The target is large ribosomal subunit protein uL18 from Thermus thermophilus.

Target sequence: ARLTAYERRKFRVRNRIKRTGRLRLSVFRSLKHIYAQIIDDEKGVTLVSASSLALKLKGNKTEVARQVGRALAEKALALGIKQVAFDRGPYKYHGRVKALAEGAREGGLEF

Starting binder sequence: MSLKELAKKRKQPLHEFLAEVDGIFGGGPMSEEERKLNQRLERLREVSKVLEESKKPSKELIEEAKEAFDNMEEFEKENPEFMKEFLKKIEERQ

Predicted structure:
Amino acid sequence: ARLTAYERRKFRVRNRIKRTGRLRLSVFRSLKHIYAQIIDDEKGVTLVSASSLALKLKGNKTEVARQVGRALAEKALALGIKQVAFDRGPYKYHGRVKALAEGAREGGLEF
Amino acid sequence: MSLKELAKKRKQPLHEFLAEVDGIFGGGPMSEEERKLNQRLERLREVSKVLEESKKPSKELIEEAKEAFDNMEEFEKENPEFMKEFLKKIEERQ
């Protein structure tokens, strides 16, 4: 299928990514949604992303966060990304943030 | 000039504009301000895409969008010199 310029850039970056430890799983939490990305800090680009908003997930917020983590991991593994550094940002590691991390690990990401 | 005003000036959907500015922080690890801005940009990109695709956005989606825009505006007000340089870099990439 035809790819946008954004998608083509992401695929080009994917082909160069063989190094671990530079990739960061970043989490952002709004009142109603949770967003996550895997970022290549060296290149300044987002390689994959997932969110409860885009996935249209509803229900228990902790279980939703777990599902977002799994979805992120699935996308990451499809690009050959397995090892990341978990960046909880300003949030404590509990609740939705912890659930997202657990879901990502269940999906195959290592951190 | 704000990020929203620059996107409007280019007459393109905000999420497409935001996708084109991805990678502007290249050349090394992101600073704290760059990381904070990047999170807000990615959130705005997703929210804007869902809004553009919706014929009748739900109240929840409208509220999430408002929060995302308010959060970006707050960052712009708290970091005026940083945003000035960032917007200059966007214009230089044209």

All structures and effects described here are computed predictions rather than measurements, and real binding may differ.

Would a binder variant with Ala19→Lys and Asp22→Glu bind better or worse than the starting design? Neither; it is predicted to bind about as well. Position 19 in the binder's helix 2 and position 22 in the following loop both lose contact with target Tyr6, though Glu22 still rests against target Val45. The loop also gains contacts with target Val13 and Arg14, perhaps offsetting the losses. The starting design remains the current lead.

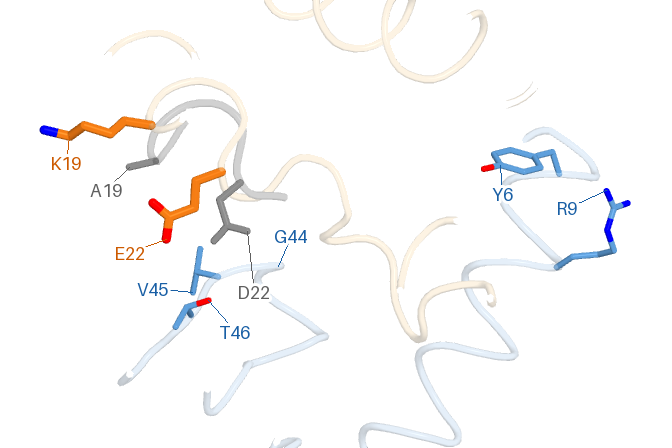
Ala19→Lys and Asp22→Glu near target Tyr6 and Val45, with old side chains gray, new ones orange and target residues blue. Throughout, dashed lines are the polar contacts of just the one model drawn; a bond that most other predictions lack is treated as absent in the text.

How does predicted affinity respond to Asn38→Phe with Arg43→Ser? It falls sharply, and both helix 3 changes are dropped. In the lead, Asn38 grazes target Ile39 and Thr46, while Arg43 lies against target Phe28 and Tyr35. Serine may be too short to cover those rings, or phenylalanine may fit poorly, but the variant cannot be placed reliably on the target, so the cause stays open.

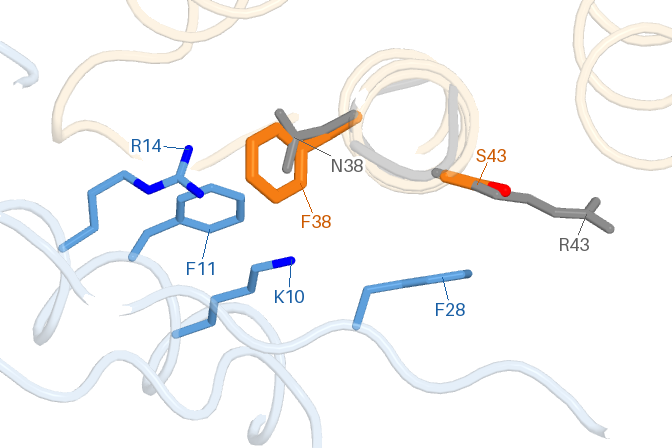
Asn38→Phe and Arg43→Ser, with the old binder overlaid on the new pose, near target Lys10, Phe11, Arg14 and Phe28.

Suppose Arg93→Gln is introduced: what happens to binding? It is expected to weaken, so Arg93 stays. Neither side chain at this helix 5 position keeps contact with the target. The binder shifts, its loop trading contacts with target Glu42, Gly44 and Val45 for hydrogen bonds to Arg14, Arg24 and Asp41. The contacts do not explain how this remote change acts.

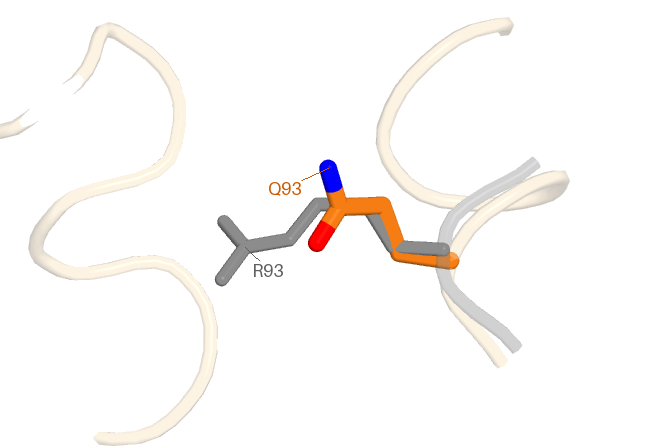
Arg93→Gln, with the old binder overlaid on the new pose and no target residue close enough to draw.

Is a variant with Glu42→Gly and Arg43→Tyr a downgrade from the current lead? No, it is a large predicted upgrade and becomes the lead. In helix 3, Glu42 touches target Gln37 and hydrogen-bonds to Thr46, whereas glycine only brushes Gln37. Tyr43 keeps arginine's contacts with target Phe28 and Tyr35 and adds Ser30. Nearby, binder Arg45 and Glu46 gain hydrogen bonds to target Thr46 and Ser49, respectively. This uncharged, partly aromatic surface may prefer neutral partners, though neither change can be credited alone.

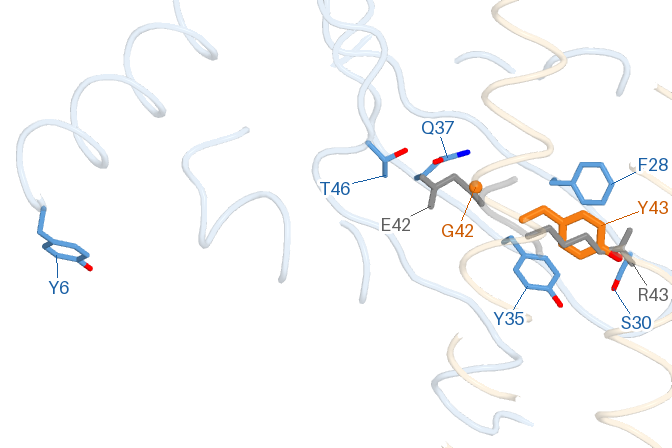
Glu42→Gly and Arg43→Tyr beside target Phe28, Ser30, Tyr35, Gln37 and Thr46.

Would the Glu60→Gln variant bind better or worse than the current lead? About the same, by prediction, and it is not kept. Glu60 in helix 4 hydrogen-bonds to target His33, while glutamine merely grazes target Lys32. A new salt bridge between binder Arg35 and target Asp41 may help compensate.

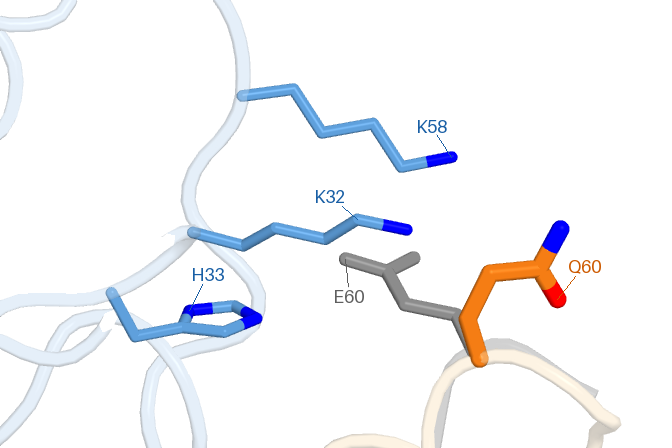
Glu60→Gln beside target Lys32 and His33.

What do Asn38→Ile and Tyr43→Phe do to predicted affinity? It holds steady, and the lead stands. Asn38's hydrogen bond to the target's Gly44 backbone gives way to isoleucine packing against target Ile39, Gly44 and Val45, plus a backbone hydrogen bond to Gln37. Phe43 touches the same residues as tyrosine, suggesting that the hydroxyl is dispensable.

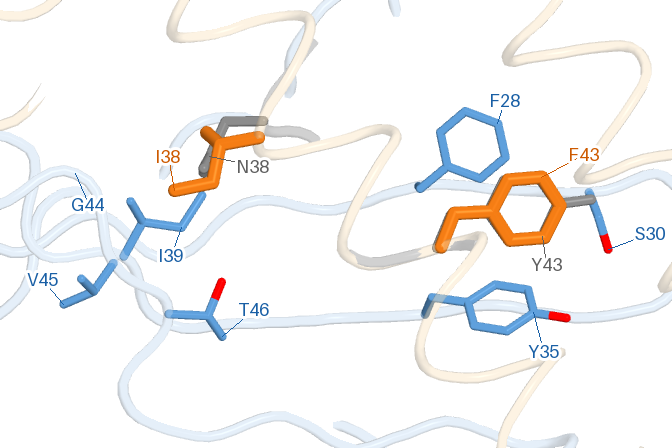
Asn38→Ile and Tyr43→Phe with target Phe28, Tyr35, Ile39 and Val45.

If Gly23→Phe is introduced, what becomes of binding? Little change is expected, so glycine stays. This loop position hydrogen-bonds to target Gly44 backbone to backbone, a link that needs no side chain and survives the added ring.

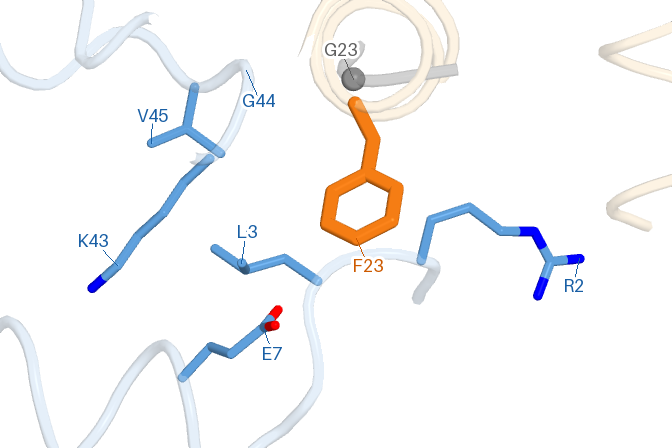
Gly23→Phe near target Lys43, Gly44 and Val45.

Should Glu60→Leu count as a downgrade from the current lead? No, it is essentially a lateral move in the predictions, and is set aside. Leucine gives up the hydrogen bond to target His33 but leans against Lys32, whose long hydrocarbon stem may offer compensating packing.

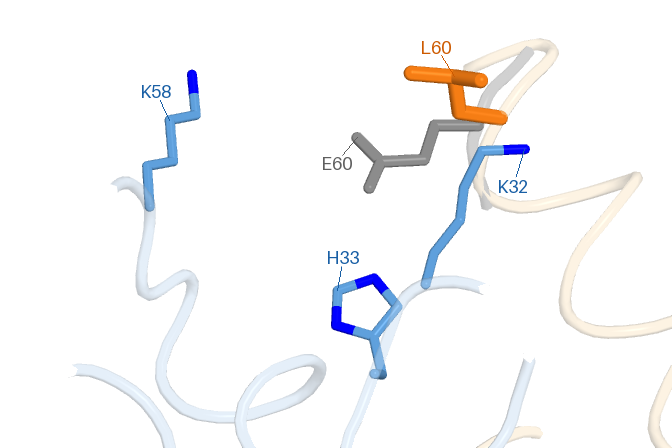
Glu60→Leu beside target Lys32 and His33.

Would Gly42→Ile with Tyr43→Gln bind better or worse than the current lead? Neither; modelled binding is similar, and the lead is unchanged. Isoleucine reaches target Ser26, Phe28 and Gln37, far more surface than glycine does, while Gln43 keeps target Phe28 and Tyr35 but loses Ser30. The binder shifts and loses the bond from its Gly23 to target Gly44. Gains and losses may cancel, and a ring at 43 appears unnecessary in this pairing.

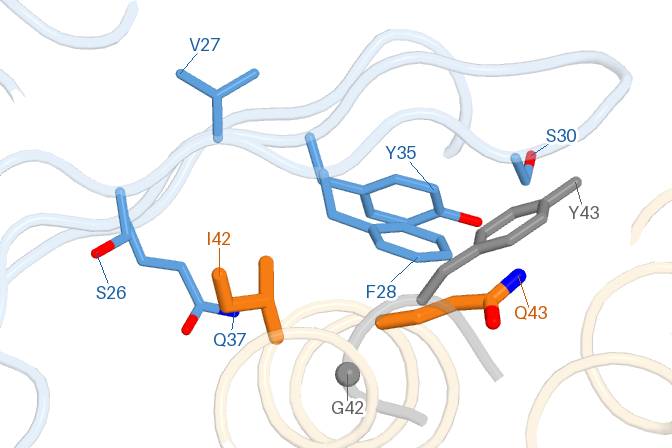
Gly42→Ile and Tyr43→Gln with target Ser26, Phe28, Tyr35 and Gln37.

How does Gly42→Asn affect predicted affinity? It stays level, and glycine is retained. Asparagine fits more closely against target Gln37 and hydrogen-bonds to Thr46, but binder Arg45 and Glu46 lose their bonds to target Thr46 and Ser49. The new contacts seem to replace existing ones rather than add to them.

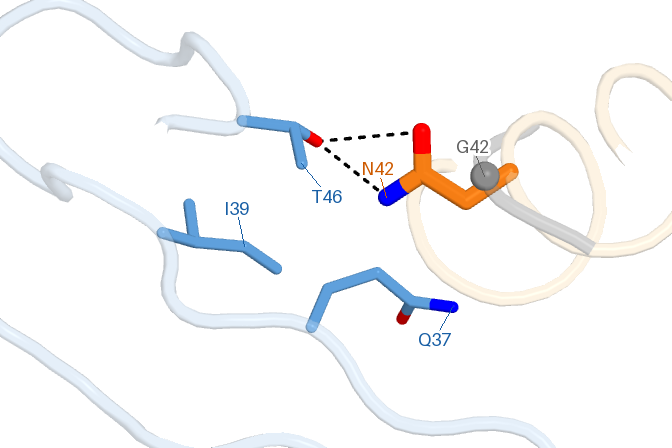
Gly42→Asn beside target Gln37, Ile39 and Thr46.

Suppose the binder carries Glu60→Asp: what happens to binding? It is predicted to improve slightly, making this variant the current lead. Aspartate keeps the hydrogen bond to target His33 and adds a salt bridge to Lys32. The shorter acid plausibly places its charge where it can serve both partners, which neutral glutamine and leucine cannot do.

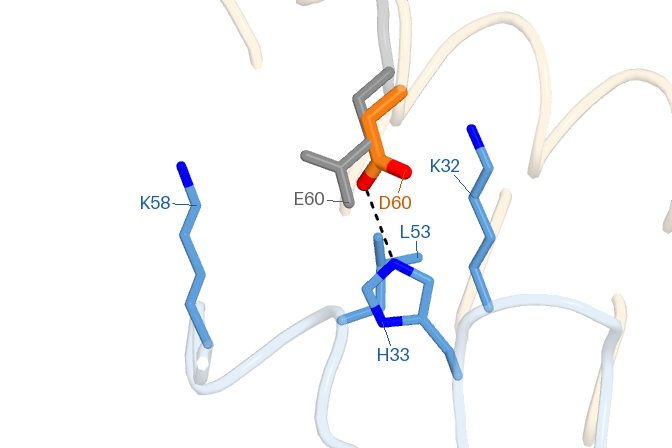
Glu60→Asp beside target Lys32 and His33.

Is Asn38→Gln with Glu63→Asp a step down from the current lead? No, it is a predicted step up, and both changes carry forward. In this lead, Asn38 only skims the target. The longer glutamine nestles against target Ile39 and Gly44 and hydrogen-bonds to Thr46 and the Gly44 backbone. In helix 4, Asp63 loses glutamate's salt bridge to target Lys32. The new contacts arise at position 38, although neither change is tested alone.

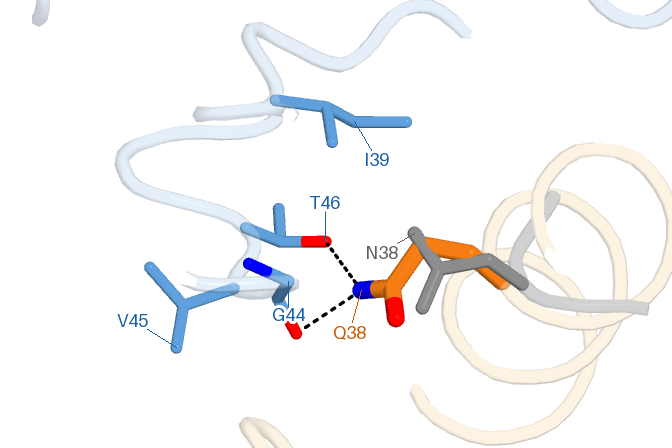
Asn38→Gln beside target Ile39, Gly44, Val45 and Thr46.

Would a variant with Asp63→Glu and Asn71→Ser bind better or worse? Its computed binding is about the same, so neither change is kept. Glu63 restores the salt bridge to target Lys32, while position 71, also in helix 4, hardly reaches target Phe28 with either side chain. This particular bridge therefore seems to add little.

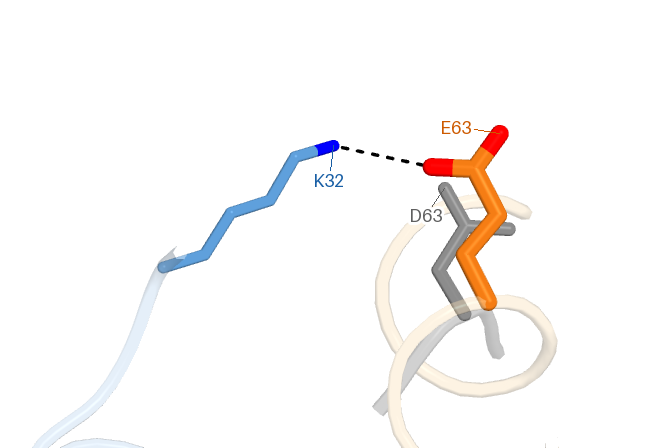
Asp63→Glu beside target Lys32.

What happens to predicted affinity with Val47→Trp? It drops steeply, and valine stays. From helix 3, Val47 tucks against target Tyr35 and Leu53. Tryptophan, despite its size, makes only glancing contact with Leu53, and binder Gln39 loses its hold on target Val27 and Phe28. The large ring probably does not fit here and disturbs how the helix sits.

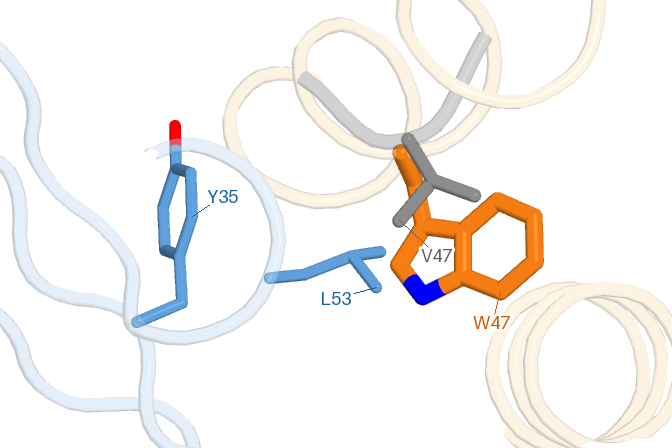
Val47→Trp beside target Tyr35 and Leu53.

Suppose Gly23→Trp and Met30→Pro are introduced together: how does binding fare? It is expected to weaken, and the lead stands. Trp23 keeps the backbone bond to target Gly44, but Pro30 touches target Arg24 instead of methionine's partners, Asp41 and Gly44. The loop gains hydrogen bonds to target Arg14, while binder Asp22 loses target Val45 and Thr46. Proline's rigidity, tryptophan's bulk or both may be reshaping the loop.

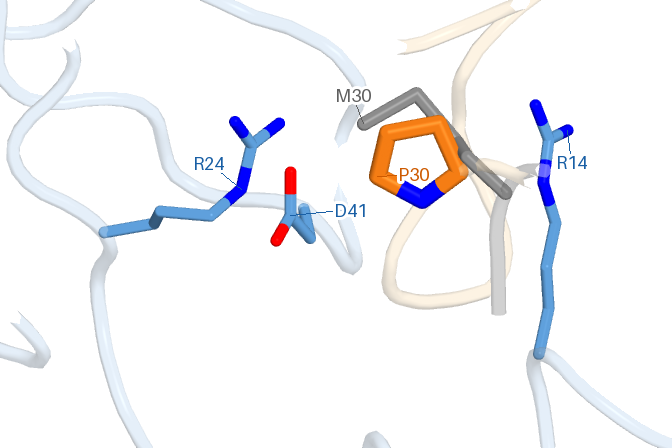
Met30→Pro, with the old binder overlaid on the new pose, near target Arg14, Arg24 and Asp41.

The best design overall carries Asn38→Gln, Glu42→Gly, Arg43→Tyr, Glu60→Asp and Glu63→Asp. It is predicted to bind far better than the starting design, with a confidently modelled interface.

Final binder sequence: MSLKELAKKRKQPLHEFLAEVDGIFGGGPMSEEERKLQQRLGYLREVSKVLEESKKPSKDLIDEAKEAFDNMEEFEKENPEFMKEFLKKIEERQ

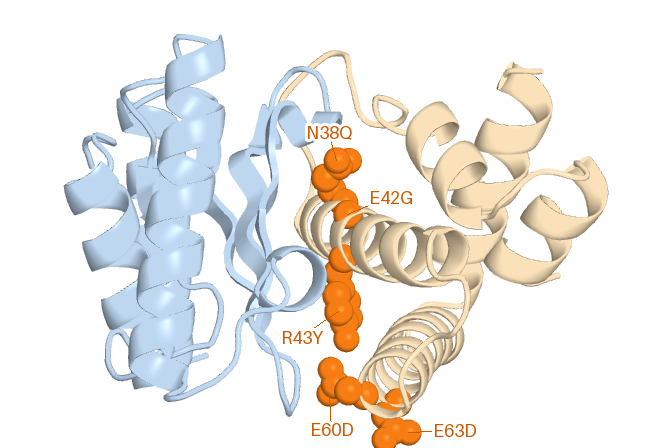
The final complex, with the target pale blue, the binder pale orange and side chains that differ from the start as orange spheres.

The predictions favor a binder whose helix 3 carries the middle of the interface. That means glutamine at 38 reaching target Gly44 and Thr46, an uncharged residue at 42, and a sizeable neutral side chain such as tyrosine at 43 against target Phe28 and Tyr35. Compact valine suits position 47, beside target Tyr35 and Leu53. Binder Gln39, Glu46 and Glu64 supply further hydrogen bonds and Val50 adds packing, though none of these is varied.

At the edges, the predictions slightly favor aspartate at 60 near target Lys32 and His33, accept either acid at 63, and place the binder's loop backbone along target Glu42 and Gly44. They disfavor tryptophan at 47, Phe38 paired with Ser43, Trp23 paired with Pro30 and, for unclear reasons, glutamine at 93.